The target is PaaI family thioesterase from Thermoplasmata archaeon.

Target, numbered sequentially along the chain: MTRPPAAPRPVAYRSPRDLARANRLGGFHQTVGFLIDAEQSGEGYCTVAGTVDQRHLNINGVVHGGVYATILDTAMGGAVVTTLGEGETTATTSLYVEFLRGAREDAVLRARGDVLRRGRHLAFAEGNLYDAEGHRLSQAHGTWYIWSAEEPPSSRRGAPTPASRRSGARSSRRS

Starting nanobody, the first template, also numbered sequentially: EVQLVESGGGVVQPGGSLRLSCVASRITGPLDMMAWYRQTPGNQRDWLATIFSGGDTAYADSVKGRFTVSRDNAKNTVYLQMNSLRPEDTALYYCRDIEYNYWGQGTLVTVSS

Here is the predicted structure of the unmutated complex.
């Protein structure tokens, strides 16, 4: 059972600005409607929140599993972003999601991602997703590849191909 | 490690009001999802309300409009303002930190008719 890292006071002023940029630049975040809560994010961890609406449902009125995966990828990737140094970027390389409980329209969902270990080129993270009633809906584990922006992208065959490079959205992979 | 202590319970007449407090101590990180539950003898704990770190709230239908959850982050305290109390609100009231699954010991509210 992993406790989240302590968040010192200075982290809030720095972390919210860095993560809020991901919200503004991440078109997929905005399309899905589950955004980073920068005020509840800091070094080594990230919170994502939103409310379920019709976009998220299958025909039976239950949240599609892909939505959970998107939320968790955002929270876990956001946590990894908080560990990046100058010039570094990251991409998701694996994500394992366990779907524990369904959710329906109007459910308020909140996920927390935590970095478990950050090496030079590889980070490990975990994530947990809750509803407002305190049920754990899903949990995940995953890995992130980390590289310097000066490296040629094609030389990183094992990392996901960068999406559009229109603006600096590479830090979180825009779940 | 996190310790939650509820207070503010007591005896009140129907239609009355009480404000419960939940003080968190021994905190190792920021508090996010904090919630209130209640329990009557022989029954499961019922969820009442949740407040998120950003100030958003959610309520069970049974208390919506009568109960208000709020927080004071400087004091690491969550409140439950209970208005228009009814005899069926008599219960042991608990505070919970959802992410870590920590519970307080509870504070008793009795609404005597």
């Amino acid at each position: 059972m992993t406790r989240p890292p302590a968040a010192p006071r200075p982290v809030a002023y720095r972390s919210p600005r860095d993560l809020a940029r991901a919200n503004r630049l991440g078109g997929f975040h905005q399309t899905v409607g589950f955004l980073i809560d920068a005020e509840q994010s800091g070094e080594g961890y990230c919170t994502v929140a939103g409310t379920v609406d019709q976009r998220h449902l299958n025909i039976n009125g239950v949240v599609h599993g892909g939505v959970y995966a998107t939320i968790l990828d955002t929270a876990m990737g956001g946590a990894v972003v908080t560990t990046l140094g100058e010039g570094e970027t990251t991409a998701t390389t694996s994500l394992y999601v366990e779907f524990l409980r369904g959710a329906r329209e109007d459910a308020v969902l909140r996920a927390r991602g935590d970095v478990l270990r950050r090496g030079r080129h590889l980070a490990f993270a975990e994530g947990n997703l809750y509803d407002a009633e305190g049920h754990r809906l899903s949990q995940a584990h995953g890995t992130w590849y980390i590289w310097s922006a000066e490296e040629p992208p094609s030389s990183r065959r094992g990392a996901p191909t960068p999406a559009s490079r229109r603006s600096g959205a590479r830090s979180s992979r825009r779940s | 490690e996190v310790q939650l202590v509820e207070s503010g319970g007591g005896v009140v007449q129907p239609g009355g009001s009480l404000r419960l407090s939940c003080v968190a101590s021994r905190i190792t990180g920021p508090l996010d999802m904090m919630a209130w539950y209640r329990q009557t003898p022989g029954n499961q704990r019922d969820w009442l309300a949740t407040i998120f770190s950003g100030g958003d709230t959610a309520y069970a239908d049974s208390v919506k409009g009568r109960f208000t959850v709020s927080r004071d982050n400087a004091k690491n305290t969550v409140y439950l303002q209970m208005n228009s109390l009814r005899p069926e609100d008599t219960a042991l009231y608990y505070c919970r930190d959802i992410e870590y699954n920590y519970w307080g010991q509870g504070t008793l509210v009795t609404v005597s008719s």

Everything said here about binding comes from computed structures and computed outcomes, and none of it has been measured in a laboratory.

Round 1 makes one mutation, I98->T, in the third binding loop (CDR3). In the template, I98 lies against Y130 and G134 of the target, where a strand runs out into a loop. Predicted affinity is far lower with threonine, so the template is unchanged. The model no longer settles on a trustworthy placement for the nanobody, and no contacts can be read for T98. A likely reason is that threonine is smaller than isoleucine and carries a polar hydroxyl, which gives up greasy surface against Y130.

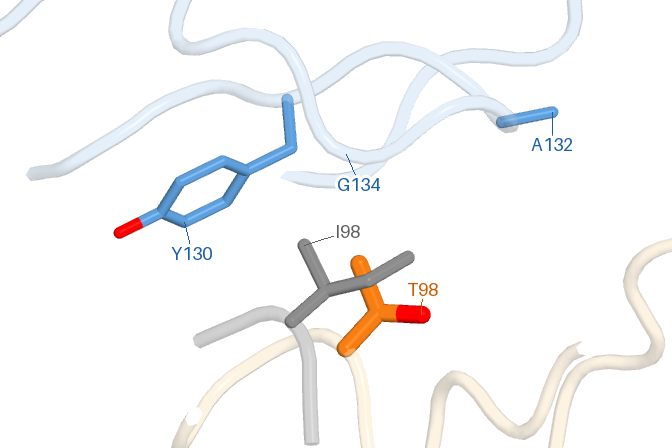
Close-up of I98->T, with the old side chain in gray, the new one in orange and the target's Y130, A132 and G134 in blue. Throughout, dashed lines are the polar contacts of just the one model drawn; only those that persist from model to model count as bonds in the text.

Round 2 returns to the same CDR3 residue with I98->V, which keeps the branched, greasy character of isoleucine but is one carbon shorter. The residue being replaced is again the one resting on the target's Y130 and G134. The result is a predicted loss, plain but not as large as with threonine, and the template stays. V98 still touches both Y130 and G134, while F52, in the second binding loop (CDR2), no longer reaches the target's A132. Valine probably fills the space a little less well than isoleucine does.

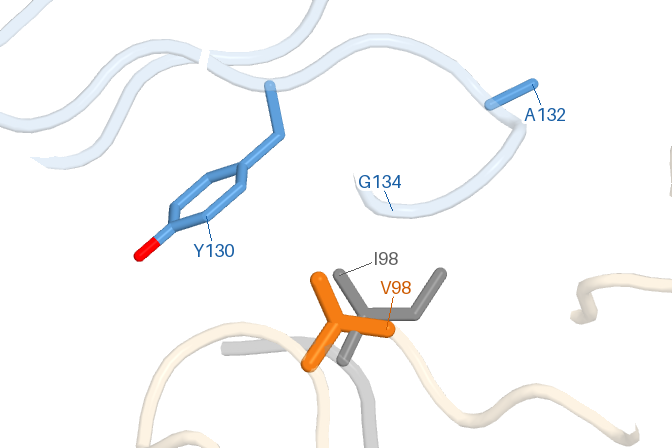
Close-up of I98->V, with the target's Y130, A132 and G134 drawn.

Round 3 pairs F52->Q in CDR2 with I98->R in CDR3. In the template, F52 covers V108, R110 and A132 of the target, and I98 sits on Y130 and G134. Together the two mutations bring a large predicted loss, and the template is kept. The modelled complex is too uncertain to show where either new side chain goes. Both changes replace a greasy side chain with a polar or charged one, which plausibly weakens the packing, though the round cannot divide the blame between them.

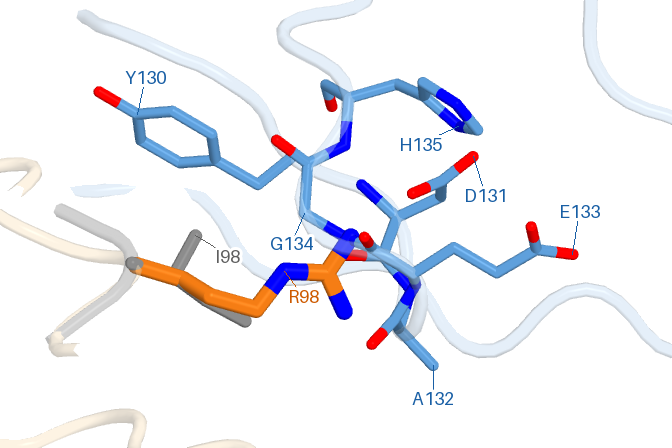
Close-up of I98->R, laid onto the earlier design's pose, with the target's Y130, D131, A132, E133, G134 and H135 drawn.

Round 4 combines L31->M, in the first binding loop (CDR1), with I98->L. L31 only grazes the target's Q40, whereas I98 has its usual contacts with Y130 and G134. Predicted affinity drops heavily, and the template does not change. Again the model offers no reliable pose to read. Leucine is as greasy as isoleucine and the same size, so if position 98 is responsible, the shape of the side chain is the likelier issue; with L31->M present as well, that remains open.

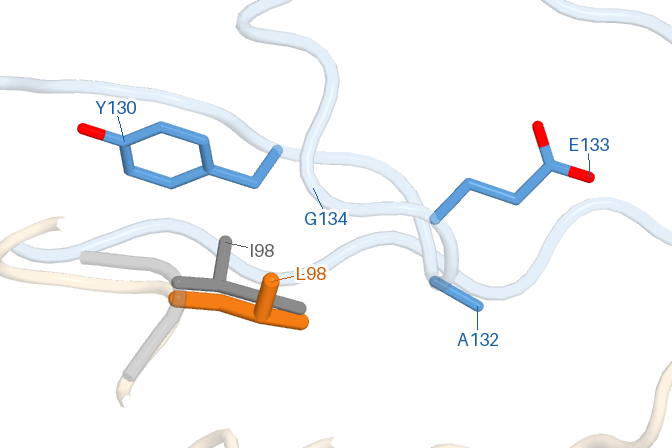
Close-up of I98->L, with the target's Y130, A132, E133 and G134 drawn.

Round 5 makes two CDR3 mutations, I98->F and Y100->Q. I98 packs against Y130 and G134 of the target, and Y100 has no lasting contact with it. This pair is also predicted to bind far more weakly, leaving the template in place. The placement of the nanobody becomes unreliable, so neither F98 nor Q100 has contacts to report. Phenylalanine is larger and flatter than isoleucine and may not fit the same space, but the separate effect of Y100->Q is unknown.

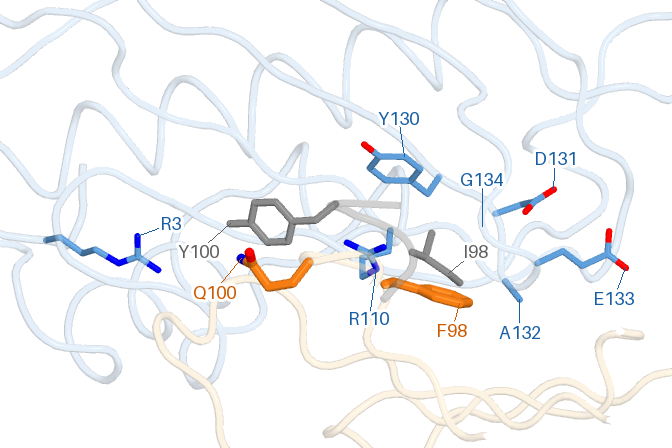
Close-up of I98->F and Y100->Q, with the target's R3, R110, Y130, D131, A132, E133 and G134 drawn.

Round 6 joins S53->F in CDR2 to E99->V in CDR3. S53 hydrogen-bonds with the target's Q40 and rests against it; E99 leans on Y130 and also bonds to it through its own backbone. The outcome is a predicted loss of plain size, and the template carries on. F53 now lies over E39 and Q40, while V99 keeps the backbone bond to Y130 and moves its packing to R112. The lost hydrogen bond with Q40 may be part of the cost, since phenylalanine's side chain cannot replace it, but the contacts do not fully account for the drop.

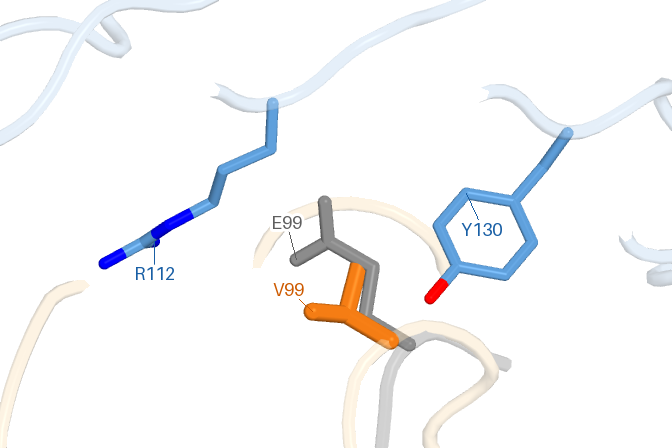
Close-up of E99->V, with the target's R112 and Y130 drawn.

Round 7 carries three mutations: T28->S and G29->S in CDR1, and S53->E in CDR2. Neither T28 nor G29 has a steady contact with the target, and S53 is the residue bonded to Q40. Predicted affinity is much lower, so the template holds. No dependable pose emerges for the triple mutant. One plausible cause is the negative charge that E53 brings to a patch where the target already has D37 and E39, although the two CDR1 changes cannot be excluded.

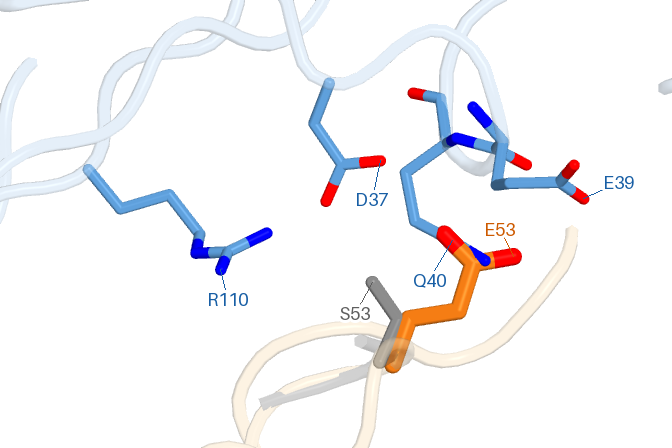
Close-up of S53->E, laid onto the earlier design's pose, with the target's D37, E39, Q40 and R110 drawn.

Round 8 changes three CDR2 residues at once: T50->I, S53->A and G54->S. The side chain of T50 hydrogen-bonds to the backbone of the target's A132, S53 bonds with Q40, and G54 has no steady contact. The prediction is a large loss, and the template remains as it was. The model cannot place this variant with confidence. Isoleucine and alanine have no side-chain group able to hydrogen-bond, so both of those bonds would be given up, which is a reasonable explanation for the triple mutant as a whole.

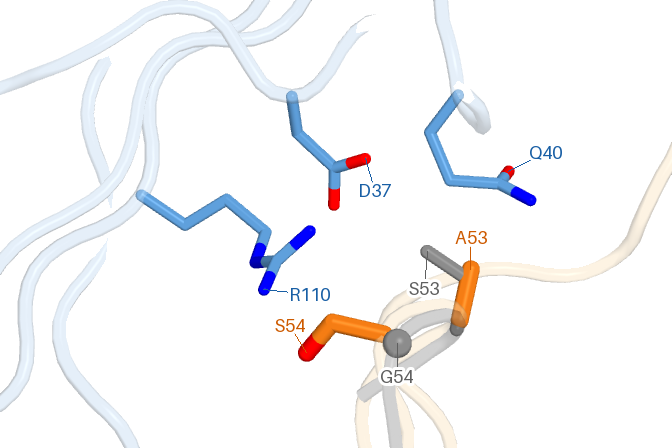
Close-up of S53->A and G54->S, laid onto the earlier design's pose, with the target's D37, Q40 and R110 drawn.

Round 9 tests F52->I alone. F52, in CDR2, packs across V108, R110 and A132, a patch formed by a strand of the target and a neighbouring loop. On its own this mutation lowers predicted affinity sharply, and the template is retained. The complex loses its well-defined pose, so I52 has no readable contacts. Isoleucine is smaller and has no aromatic ring, so it probably covers less of the patch than phenylalanine.

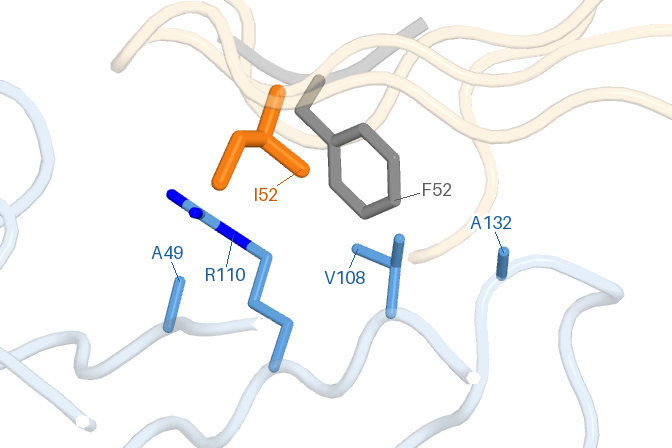
Close-up of F52->I, with the target's A49, V108, R110 and A132 drawn.

Round 10 puts F52->I together with two CDR3 mutations, E99->L and N101->D. F52 covers V108, R110 and A132; E99 packs on Y130 and bonds to it through its backbone; N101 has no steady contact. This trio has a higher predicted affinity, a plain gain, and becomes the new template. I52 keeps only R110, while L99 spreads over R110, R112 and Y130, and D101 comes within slight reach of Y130 and R136. Nearby, P30 gains Q40, M33 exchanges Y130 for A132, and W47 lets go of A132. Because F52->I alone is predicted to be harmful, the gain appears to depend on one or both CDR3 changes, perhaps through the added greasy surface of L99, but the round does not separate them.

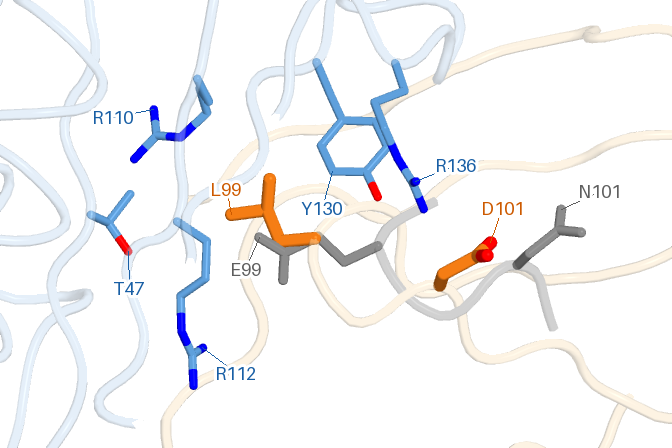
Close-up of E99->L and N101->D, with the target's T47, R110, R112, Y130 and R136 drawn.

Round 11 mutates two residues of this template, I52->L in CDR2 and L99->G in CDR3. I52 packs on the target's R110, and L99 covers R110, R112 and Y130. Predicted affinity falls steeply, and the template is not replaced. L52 still packs on R110, but G99 does no more than brush Y130. Glycine has no side chain to cover the two arginines and the tyrosine, which makes it the likelier source of the loss, though the two mutations are not tested apart.

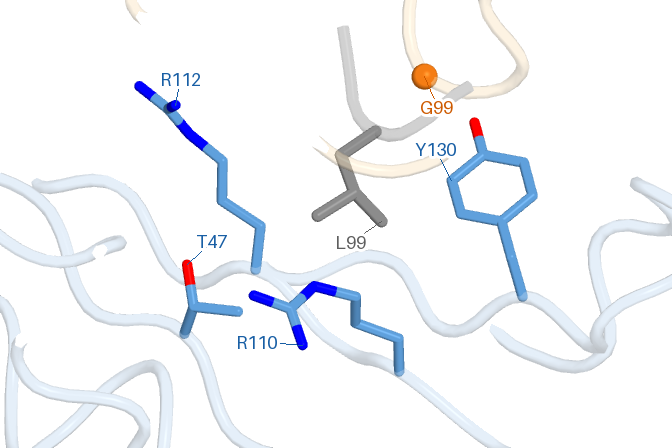
Close-up of L99->G, with the target's T47, R110, R112 and Y130 drawn.

Round 12 brings in three larger aromatic residues: T50->F in CDR2, with L99->Y and Y100->W in CDR3. T50 bonds to the backbone of A132, L99 packs on R110, R112 and Y130, and Y100 now hydrogen-bonds with R112 and packs on it. The trio gives a large predicted loss, and the template stays in use. No trustworthy pose is found. Phenylalanine cannot make the hydrogen bond of T50, and that may contribute, but the share of each mutation is unknown.

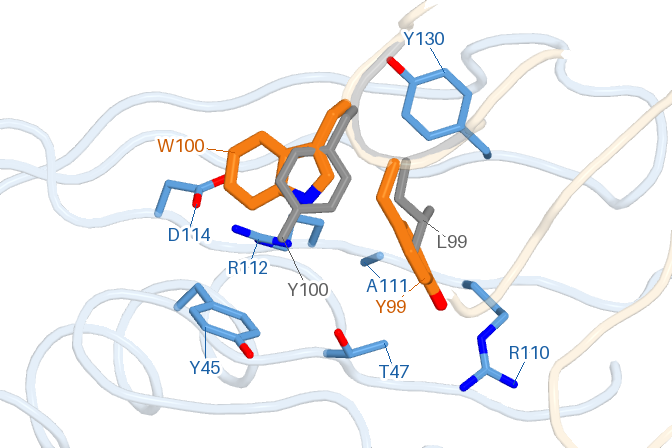
Close-up of L99->Y and Y100->W, laid onto the earlier design's pose, with the target's Y45, T47, R110, A111, R112, D114 and Y130 drawn.

Round 13 changes T28->V in CDR1 and L99->V in CDR3. T28 makes only marginal contact with the target's Y45, and L99 rests on R110, R112 and Y130. A steep drop in predicted affinity follows, so the template is unaltered. V28 has no steady contact, and V99 holds on to R112 and Y130 but loses R110. The shorter side chain of valine probably explains the missing contact, though T28->V may also play a part in the outcome.

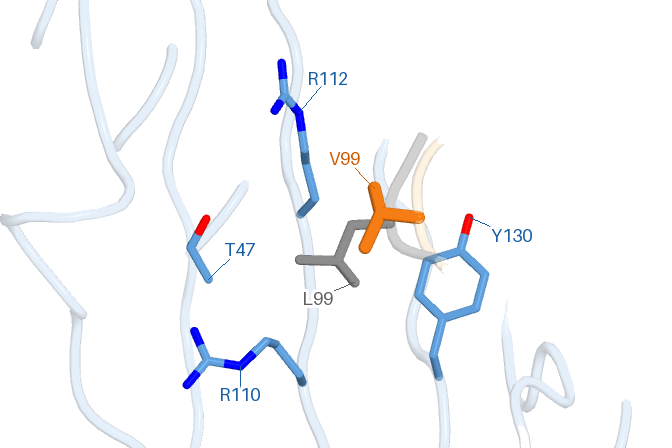
Close-up of L99->V, with the target's T47, R110, R112 and Y130 drawn.

Round 14 is the single mutation D56->K in CDR2. D56 has no steady contact with the target, and the change turns a negative side chain into a positive one. Predicted affinity is higher, again a plain gain, and K56 enters the template. The new lysine has no steady contact either. As the only mutation in the round, it accounts for the predicted gain, but the contacts do not show how.

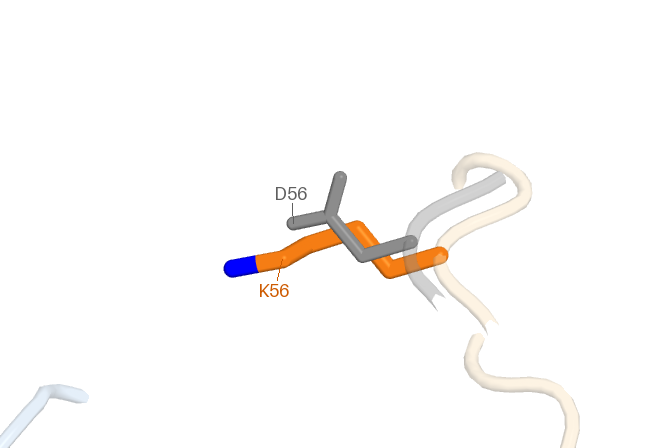
Close-up of D56->K, with no target residue close enough to be drawn.

Round 15 pairs T50->M in CDR2 with L99->Q in CDR3. T50 holds its side-chain hydrogen bond to the backbone of A132, and L99 packs on R110 and R112 in the current template. The pair is predicted to bind far less tightly, and the template is left alone. The pose is no longer reliable. Methionine cannot take over the hydrogen bond of T50, and glutamine is more polar than leucine; either could matter, and the round does not say which.

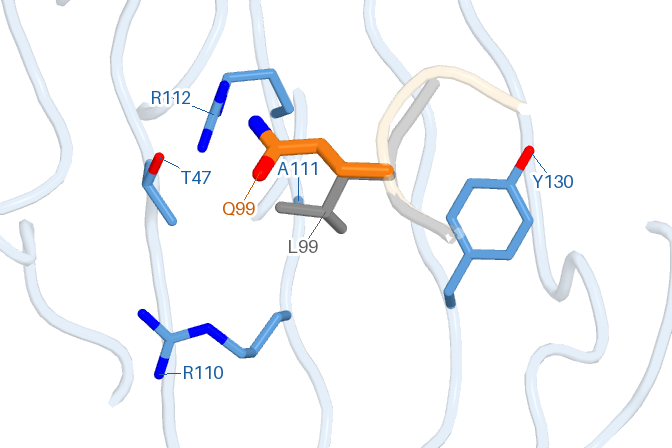
Close-up of L99->Q, laid onto the earlier design's pose, with the target's T47, R110, A111, R112 and Y130 drawn.

Round 16 makes I98->L, this time without a partner. I98 still sits on the target's Y130 and G134, as it does in the first template. The predicted loss is large, and the template keeps its isoleucine. L98 has no confidently modelled contacts. Since leucine matches isoleucine in size and greasiness, the likely problem is shape: its branch point lies one carbon further along the side chain.

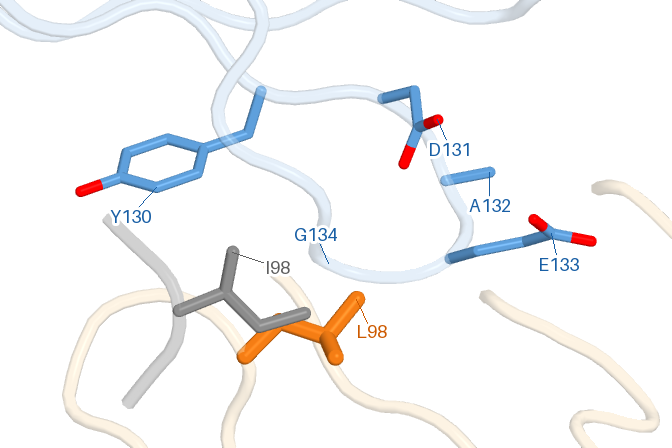
Close-up of I98->L, with the target's Y130, D131, A132, E133 and G134 drawn.

Round 17 makes two CDR3 mutations, R96->H and D101->E. The side chain of R96 hydrogen-bonds to the backbone of the target's G134 and packs there, while D101 lightly touches Y130 and R136. Predicted affinity is far lower, and the template survives. E101 forms a salt bridge with R136 and a hydrogen bond with Y130, yet H96 has no steady contact, L99 loses R112, and the whole nanobody shifts on the target. W47 gains a bond to the backbone of A132, and D32 ends up near D37, which has the same charge. Histidine is shorter than arginine, so the lost hold on G134 is a plausible cause, although D101->E is not tested separately.

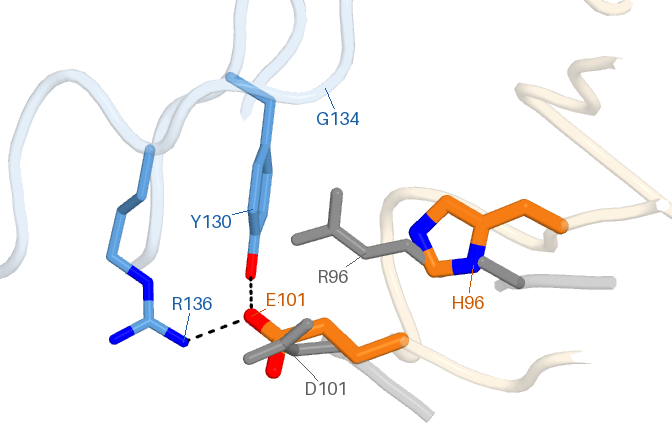
Close-up of R96->H and D101->E, with the target's Y130, G134 and R136 drawn.

Round 18 combines A58->H in CDR2 with Y100->R in CDR3. A58 has no steady contact, whereas Y100 hydrogen-bonds with R112 and D114 of the target and packs on both. The pair shows a predicted gain of plain size and becomes the template. H58 now packs on A132, while R100 lies close to R112, a residue of like charge, and the bonds of Y100 are gone. The new contact of H58 is the more natural explanation, since two positive charges normally repel, but neither mutation is tested alone.

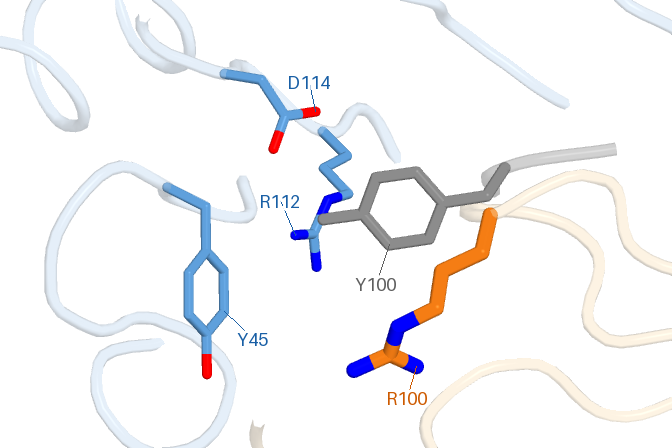
Close-up of Y100->R, with the target's Y45, R112 and D114 drawn.

The round 18 design is the best overall. It differs from the starting nanobody by F52->I, D56->K, A58->H, E99->L, Y100->R and N101->D, and its predicted affinity is far higher than that of the start.

Final nanobody: EVQLVESGGGVVQPGGSLRLSCVASRITGPLDMMAWYRQTPGNQRDWLATIISGGKTHYADSVKGRFTVSRDNAKNTVYLQMNSLRPEDTALYYCRDILRDYWGQGTLVTVSS

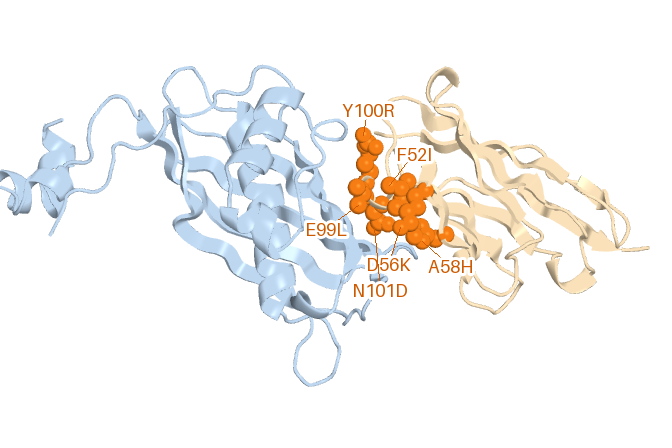
The whole final complex, with the target in pale blue, the nanobody in pale orange and the side chains that differ from the start as orange spheres.

For this target, the predictions favor a nanobody that anchors itself through CDR3. Position 98 is the most exacting: isoleucine sits on Y130 and G134, and threonine, valine and leucine each lower predicted affinity when tested alone. Arginine and phenylalanine also fail in the predictions, but only alongside other changes. Position 99 favors leucine, which covers R110, R112 and Y130; glycine, valine, tyrosine and glutamine in its place all come with large predicted losses, always in company. Position 96 seems to need arginine for its bond to the backbone of G134. At position 101, aspartate forms a salt bridge with R136 in the final model, and whether glutamate would serve as well is unresolved.

In CDR2, position 50 appears to need a small side chain that can hydrogen-bond to the backbone of A132. Isoleucine, phenylalanine and methionine cannot, and every combination containing one of them is predicted to be much weaker. Position 53 is best left as serine beside Q40, since phenylalanine, glutamate and alanine appear only in combinations with predicted losses. Position 52 depends on its surroundings: isoleucine is harmful in the first template, yet it is part of a predicted gain once L99 and D101 are present. Lysine at 56 helps in the predictions for reasons the contacts do not reveal, and histidine at 58 may help by packing on A132.

Around these positions, D32 pairs with R110, Y37 bonds to the backbone of E133, and M33 and W47 add packing; none of the four is mutated here, so their importance is inferred from contacts alone. The main things to avoid are reshaping or shrinking the side chain at 98, trimming the one at 99, and giving up the hydrogen bonds of T50 and R96.